Tuning a nanobody against thermonuclease

A methionine on a helix of thermonuclease lies where the first and third binding loops of a nanobody, CDR1 and CDR3, meet. Acidic side chains flank it, and a nearby strand presents a tryptophan to CDR2. All structures and binding changes described here come from computation and have not been observed in an experiment.

The target sequence is: MGDISKDNLYIFRAKCERVVDGDTIDVIIDFGFDVSAKRRVRILDVDTPERGQDNFKEATEFVKERVEGKELLLQTYKSDVFGRYLARIWYNNEDTGKVCLNDELLMSDLLKPNSKWNNMNNI

The starting nanobody is: EVQLVESGGGLVQPGGSLRLSCAASGFKDRVLNMSWVRQAPGKGLEWVATIWALTGITDYVDSVKGRFTISRDNAKKSLYLQMNSLRAEDTAVYYCAALSLSGTRGYRHRYYRGQGTLVTVSS

Modelled complex:
């Protein structure tokens, strides 16, 4: 069990039903009490190419390979200006444990040009 | 080549404190997170704590929450584990580990682990 605090109220188990594109997925969210819902969520702080732009397919496949059809933890935030719920997405990798998809995308070369997170230097 | 070199282990009485350090070098790929894992005598590896490089988000195994603090210093390329209120069951070899996102083709995970430093908690 994690700590009981208000900071944990918006973390949910979910299953990724379909990857829409590099920054958008369709999920079934488990709210407990035998209540679930289908929602389209946007990956927080990530801006991937639109259909027809360079790297669109590559970003989509990156996300599919990691999360499509899999159990997730979603850390959700209020909706954006387009009415989409924003999420930080955590998935399990068999070899490496829990991984933050948002951080992986931010450290990739697959984001739109001029993203402040592109080519971020690491340790 | 990647090197992770741990230090700071030793003998300490129950209730005492130690600070472990890990010097990281040789990374050519982006580092997603760094972790401490430990192996108690006669047991398997147990994950202890992780810090995410981009966001600074931390996570801990329940048995050490409130007692251990993981941190990093990007300028010194170092990872730390401050261990307070030590107990006999914390006796283990502590390993520094890193998860990187390697290569532009496929963006594969690469896991690294150091040689470890021994912590003995005994009265």
């Amino acid at each position: 069990m994690g700590d009981i605090s208000k900071d944990n109220l918006y973390i949910f188990r979910a299953k990724c039903e379909r990857v829409v594109d590099g920054d958008t997925i369709d999920v079934i969210i488990d709210f407990g009490f035998d209540v679930s819902a289908k929602r389209r969520v946007r990956i927080l702080d990530v801006d991937t190419p639109e259909r027809g732009q360079d790297n669109f397919k590559e970003a989509t496949e990156f996300v599919k390979e990691r999360v499509e059809g899999k159990e997730l933890l979603l850390q959700t935030y209020k909706s954006d200006v387009f009415g989409r719920y924003l999420a930080r997405i955590w998935y399990n990798n068999e070899d490496t444990g829990k991984v933050c998809l948002n951080d992986e995308l931010l450290m990739s070369d697959l984001l739109k040009p001029n993203s402040k997170w592109n080519n971020m230097n690491n340790i | 080549e990647v090197q992770l070199v741990e230090s700071g282990g030793g003998l300490v009485q129950p209730g005492g404190s130690l600070r472990l350090s890990c010097a990281a070098s040789g990374f050519k790929d982006r580092v997603l997170n760094m972790s401490w894992v430990r192996q108690a005598p006669g047991k398997g590896l147990e994950w202890v704590a992780t810090i995410w490089a981009l966001t600074g988000i931390t996570d801990y195994v329940d048995s050490v929450k409130g007692r251990f603090t993981i941190s990093r210093d990007n300028a010194k390329k170092s990872l730390y584990l401050q261990m307070n209120s030590l107990r006999a069951e914390d006796t283990a070899v502590y390993y520094c580990a890193a998860l990187s996102l390697s290569g532009t083709r496929g963006y594969r995970h690469r896991y690294y682990r150091g040689q470890g430093t021994l912590v003995t908690v005994s009265s």

Each mutant carries one or more swaps and is compared with the parent sequence, the best design up to that point.

The first mutant is Arg30Tyr, in CDR1. The arginine lies against the target's Met107, hydrogen-bonds to its backbone and forms a salt bridge with the target's Asp109. Computed against the parent sequence, the swap is negative for binding. The mutant has no reliable bound structure, so the loss of the charge pair is only a plausible cause.

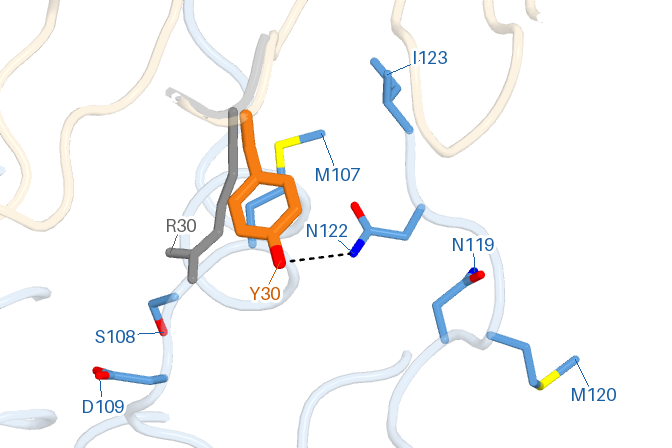
Arg30Tyr near the target's Met107 and Asp109, with the old side chain in gray, the new one in orange and target residues in blue. In every panel, a dashed line is a polar contact in that particular model; the text counts only contacts that most of the models share.

His109Asn changes a CDR3 histidine that hydrogen-bonds to the target's Asn93 and Glu104 and rests against the latter. Introduced into the binder, it gives a predicted affinity that is severely compromised. The mutant cannot be placed on the target with confidence. Perhaps, in this parent sequence, the smaller amide cannot replace the ring's contacts.

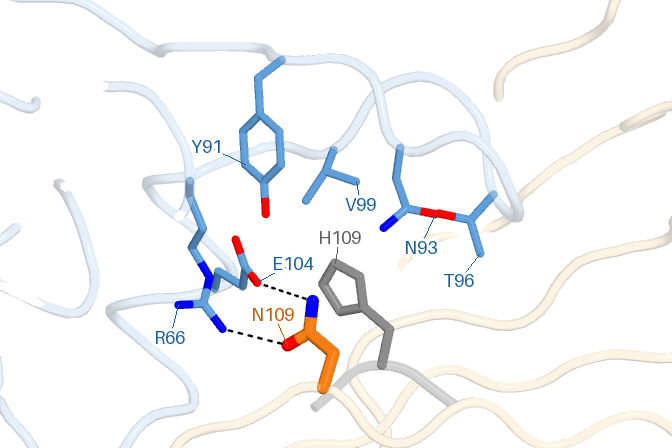
His109Asn with the target's Tyr91, Asn93 and Glu104.

Leu99Asn replaces a CDR3 leucine that touches the target's Thr96. The thing to know about this swap is that it leaves the modelled interaction essentially alone. Asparagine keeps the contact and adds a hydrogen bond, which may only repay the cost of taking an amide out of water. Leucine stays.

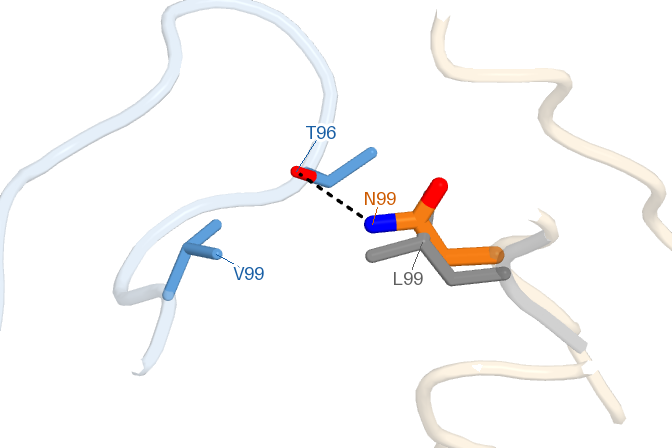
Leu99Asn beside the target's Thr96 and Val99.

Arg30Gln + Leu32Glu + Ile57Tyr alters CDR1 and CDR2 together. On the target, the arginine engages Met107 and Asp109, the leucine covers Glu104 and Met107, and the isoleucine meets Arg88 and Trp90. What the combination does to predicted binding is weaken it. No dependable pose emerges. A glutamate beside the target's Glu104 could be repelled, but no single swap can be blamed.

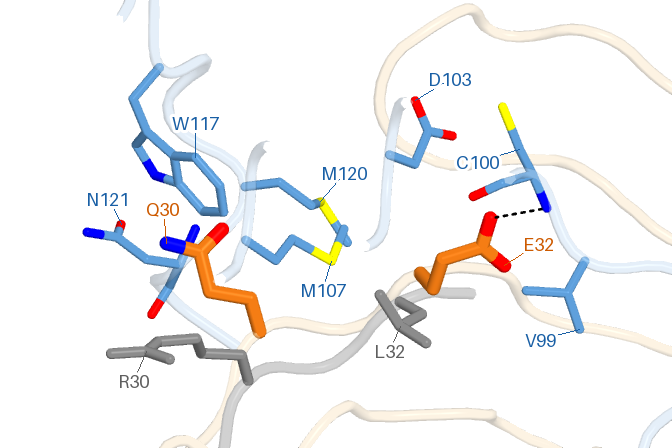
Leu32Glu and Arg30Gln with the target's Asp103, Met107 and Trp117.

Gly103Arg adds a side chain at a CDR3 position with no steady hold on the target. Against the parent sequence, the computed outcome is positive for binding, and the swap is carried forward. The arginine only grazes the target's Asp109, while the binder's Val31 gains contact with the target's Ile123. Attraction to this acidic surface is a likely contributor.

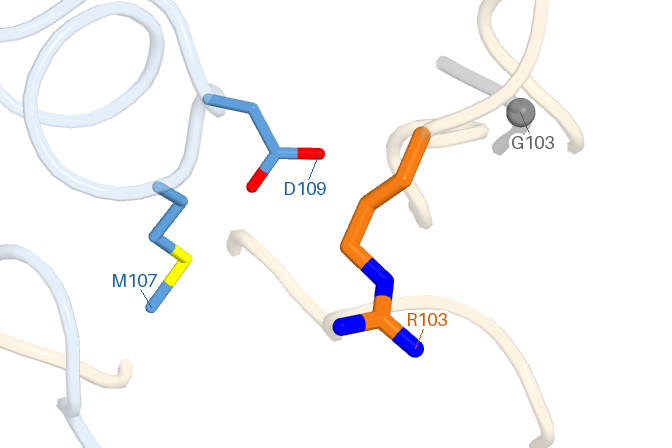
Gly103Arg near the target's Met107 and Asp109.

Ala53Ile enlarges a CDR2 residue that just brushes the target's Met107. Introduced into the binder, it improves the predicted affinity and joins the parent sequence. The new side chain lies against the target's Ile123, suggesting that it reaches a hydrophobic surface too distant for a methyl group.

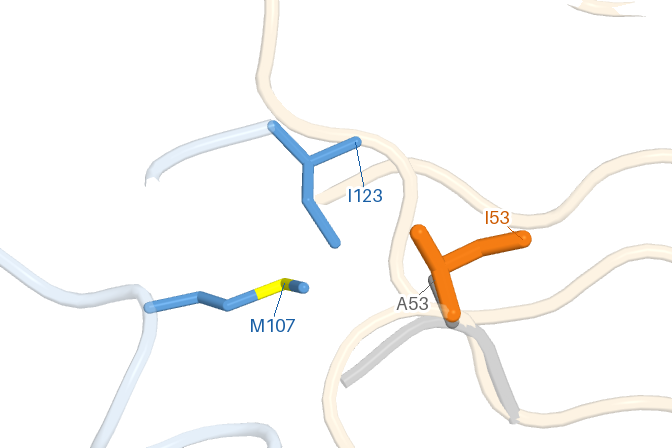
Ala53Ile with the target's Met107 and Ile123.

Trp52Phe + His109Asn + Arg110Ile spans CDR2 and CDR3. The tryptophan lies across the target's Trp90, Val99, Cys100 and Asp103. The histidine now touches the target's Val99 and hydrogen-bonds to its Glu104, and the arginine has no lasting partner. The thing to know about this trio is that it strengthens the modelled interaction, so all three swaps are kept.

Phe52 sits against the target's Trp90, Lys98 and Cys100, Asn109 retains the bond to Glu104, and Ile110 makes no steady contact. The binder's Leu32 and Tyr111 gain contacts with the target's Asp103 and Thr96, respectively, while its Arg30 loses the salt bridge to Asp109 and a hydrogen bond to the target's Ser108 backbone. Credit cannot be divided among the swaps. His109Asn alone is strongly unfavorable in the starting sequence, so its effect appears to depend on context.

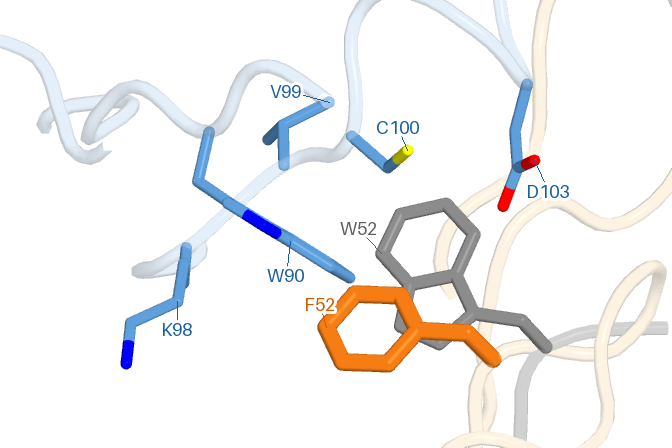
Trp52Phe among the target's Trp90, Lys98, Val99, Cys100 and Asp103.

Thr55Asp replaces a CDR2 threonine in glancing contact with the target's Arg88 and Asp103. What it does to computed binding is weaken it greatly. The aspartate forms a salt bridge with Arg88 but also sits close to Asp103. Repulsion between the carboxylates, together with the cost of shedding water, probably outweighs the new pair.

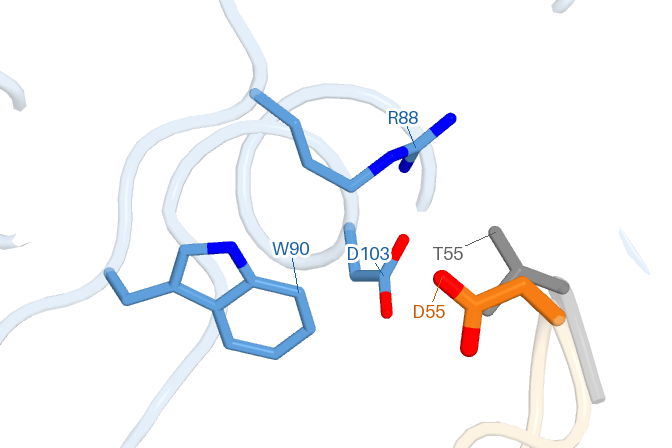
Thr55Asp with the target's Arg88, Trp90 and Asp103.

Thr104Ser trims a CDR3 residue that has no steady target contact. Computed against the parent sequence, it is flat for binding and is not retained. Serine finds no partner either, so the methyl group seems dispensable.

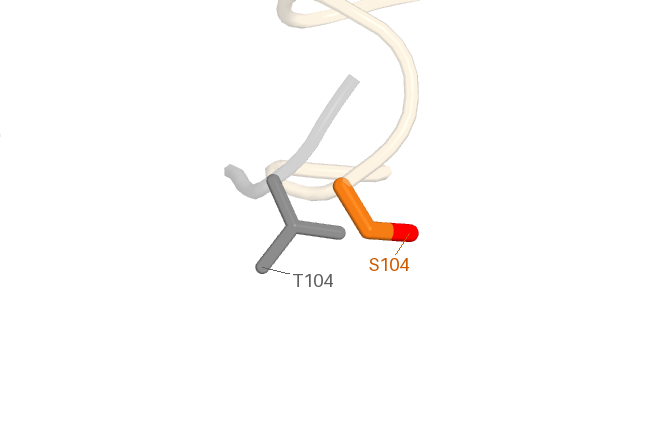
Thr104Ser, with no target residue near enough to be drawn.

Leu32Phe changes the CDR1 leucine that now rests on the target's Asp103, Glu104 and Met107. Once in the binder, it gives a far lower predicted affinity. The ring keeps Glu104 and Met107 but loses Asp103. In CDR3, Leu101 comes away from the target's Glu104 and Met107, and Tyr107 loses its hydrogen bond to the target's Asp109 backbone. The bulkier ring may crowd the helix that the two loops share.

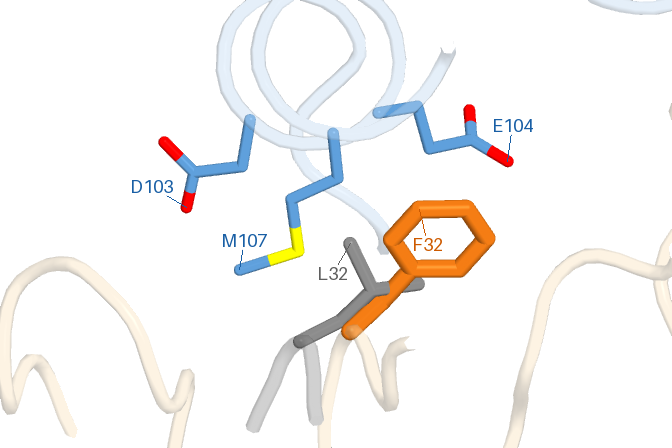
Leu32Phe beside the target's Asp103, Glu104 and Met107.

Asp29Leu removes a CDR1 charge that has no stable partner on the target. The point to note is that it sharply weakens the predicted interaction. There is no trustworthy pose, and the contacts do not explain the result. The aspartate might help to shape its loop.

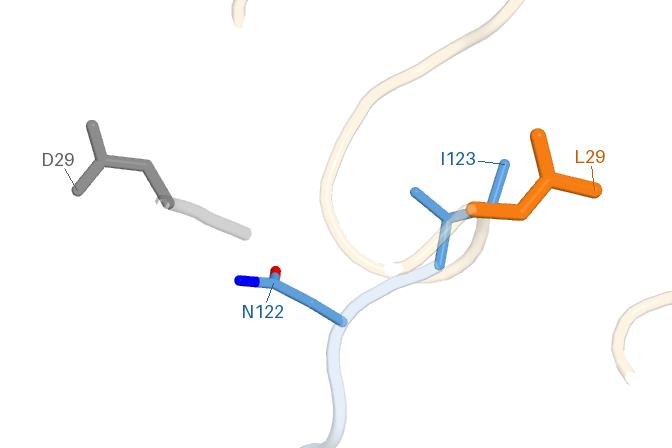
Asp29Leu laid onto the pose of the parent sequence, near the target's Asn122 and Ile123.

Phe52Glu + Asn109Arg + Ile110Arg introduces three charges. The phenylalanine contacts the target's Trp90, Lys98 and Cys100, the asparagine bonds to its Glu104, and the isoleucine has no steady contact. What these swaps do to expected binding is leave it about as it is, and the parent sequence stands.

Glu52 forms a salt bridge with the target's Arg88 and a hydrogen bond with its Trp90, but approaches its Asp103. Arg109 lies against and hydrogen-bonds to the target's Tyr91, but approaches its Arg66. The binder's Trp47 gains contacts with the target's Thr96 and Gly97, while its Leu32 loses Asp103. Gains and penalties plausibly cancel.

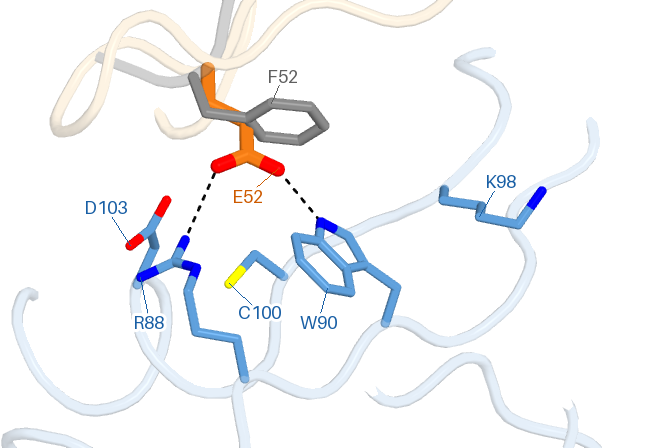
Phe52Glu with the target's Arg88, Trp90, Lys98 and Asp103.

Phe52Tyr adds a hydroxyl to the CDR2 ring that meets the target's Trp90, Lys98 and Cys100. Compared with the parent sequence, its computed effect on binding is flat, and it is not adopted. Tyrosine still touches Trp90 and Cys100 and exchanges packing against Lys98 for a hydrogen bond to its backbone, apparently an even trade.

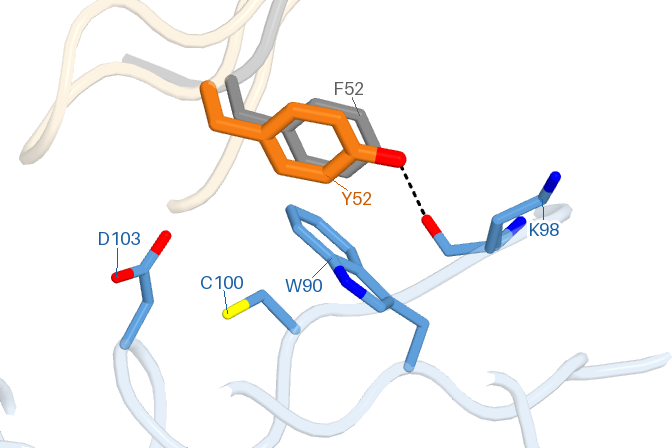
Phe52Tyr with the target's Trp90, Lys98 and Cys100.

Asn33Ser shortens a CDR1 residue that skims the target's Lys98. Introduced into the binder, it gives a predicted affinity that is roughly conserved. Serine has no steady contact, and the binder's Phe52 parts from the target's Cys100, which suggests that neither contact contributes much. Asparagine stays.

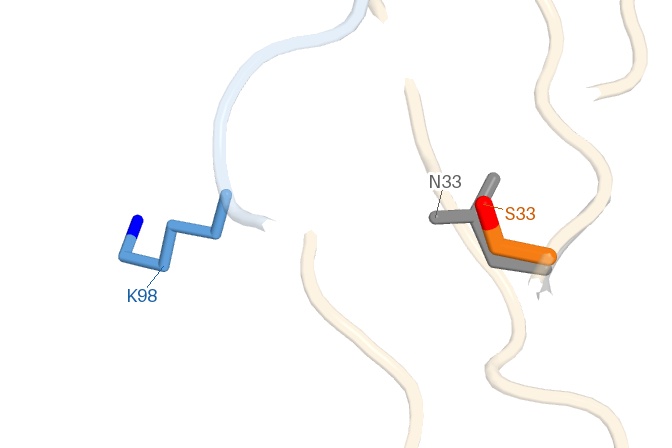
Asn33Ser near the target's Lys98.

Phe52His puts a smaller, polar ring where phenylalanine touches the target's Trp90, Lys98 and Cys100. The thing to know here is that the modelled interaction hardly changes, so phenylalanine remains. Histidine keeps only Trp90, and the binder's Tyr107 loses its bond to the target's Asp109 backbone. New contacts from the binder's Trp47 to the target's Thr96 and Gly97 may compensate.

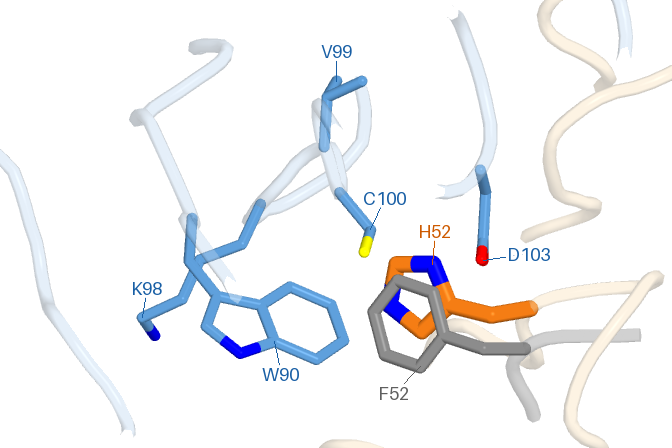
Phe52His among the target's Trp90, Lys98, Val99 and Cys100.

The best design of the series carries Trp52Phe + Ala53Ile + Gly103Arg + His109Asn + Arg110Ile. It is predicted to bind far better than the starting nanobody, with moderate confidence in the modelled interface.

Its sequence is: EVQLVESGGGLVQPGGSLRLSCAASGFKDRVLNMSWVRQAPGKGLEWVATIFILTGITDYVDSVKGRFTISRDNAKKSLYLQMNSLRAEDTAVYYCAALSLSRTRGYRNIYYRGQGTLVTVSS

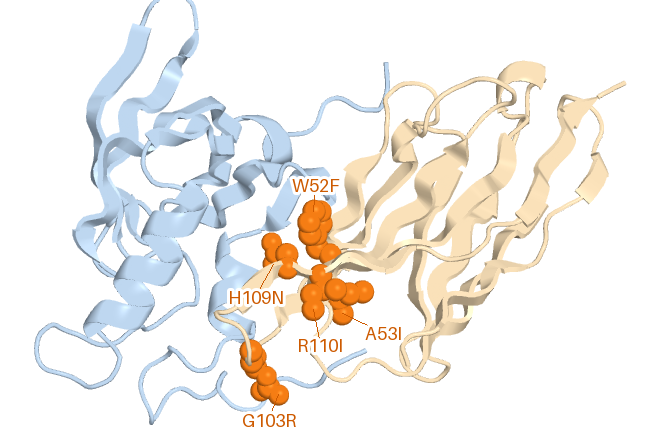
The whole final complex, with the target in pale blue, the binder in pale orange and the side chains that differ from the start as orange spheres.

The predictions favor a binder that covers the target's Met107 helix with leucines at 32, 54 and 101, supported by Arg30. Against the target's strands, they favor the binder's nonpolar Phe52, Ile57 and Leu99, with its Asp59 paired to the target's Lys98. The binder's Tyr107 adds aromatic packing and hydrogen bonds, and its Asn109 bonds to the target's Glu104. Several of these positions are never varied alone, so their roles rest on modelled contacts. Single swaps support arginine at binder position 103, near the target's Asp109, and a larger aliphatic side chain at 53. Position 52 accepts phenylalanine, tyrosine or histidine, and position 99 accepts asparagine.

In the binder, the predictions disfavor phenylalanine at 32, a negative charge at 55, tyrosine in place of Arg30 and leucine in place of Asp29. They support asparagine at 109 only in the company of Phe52 and Ile110.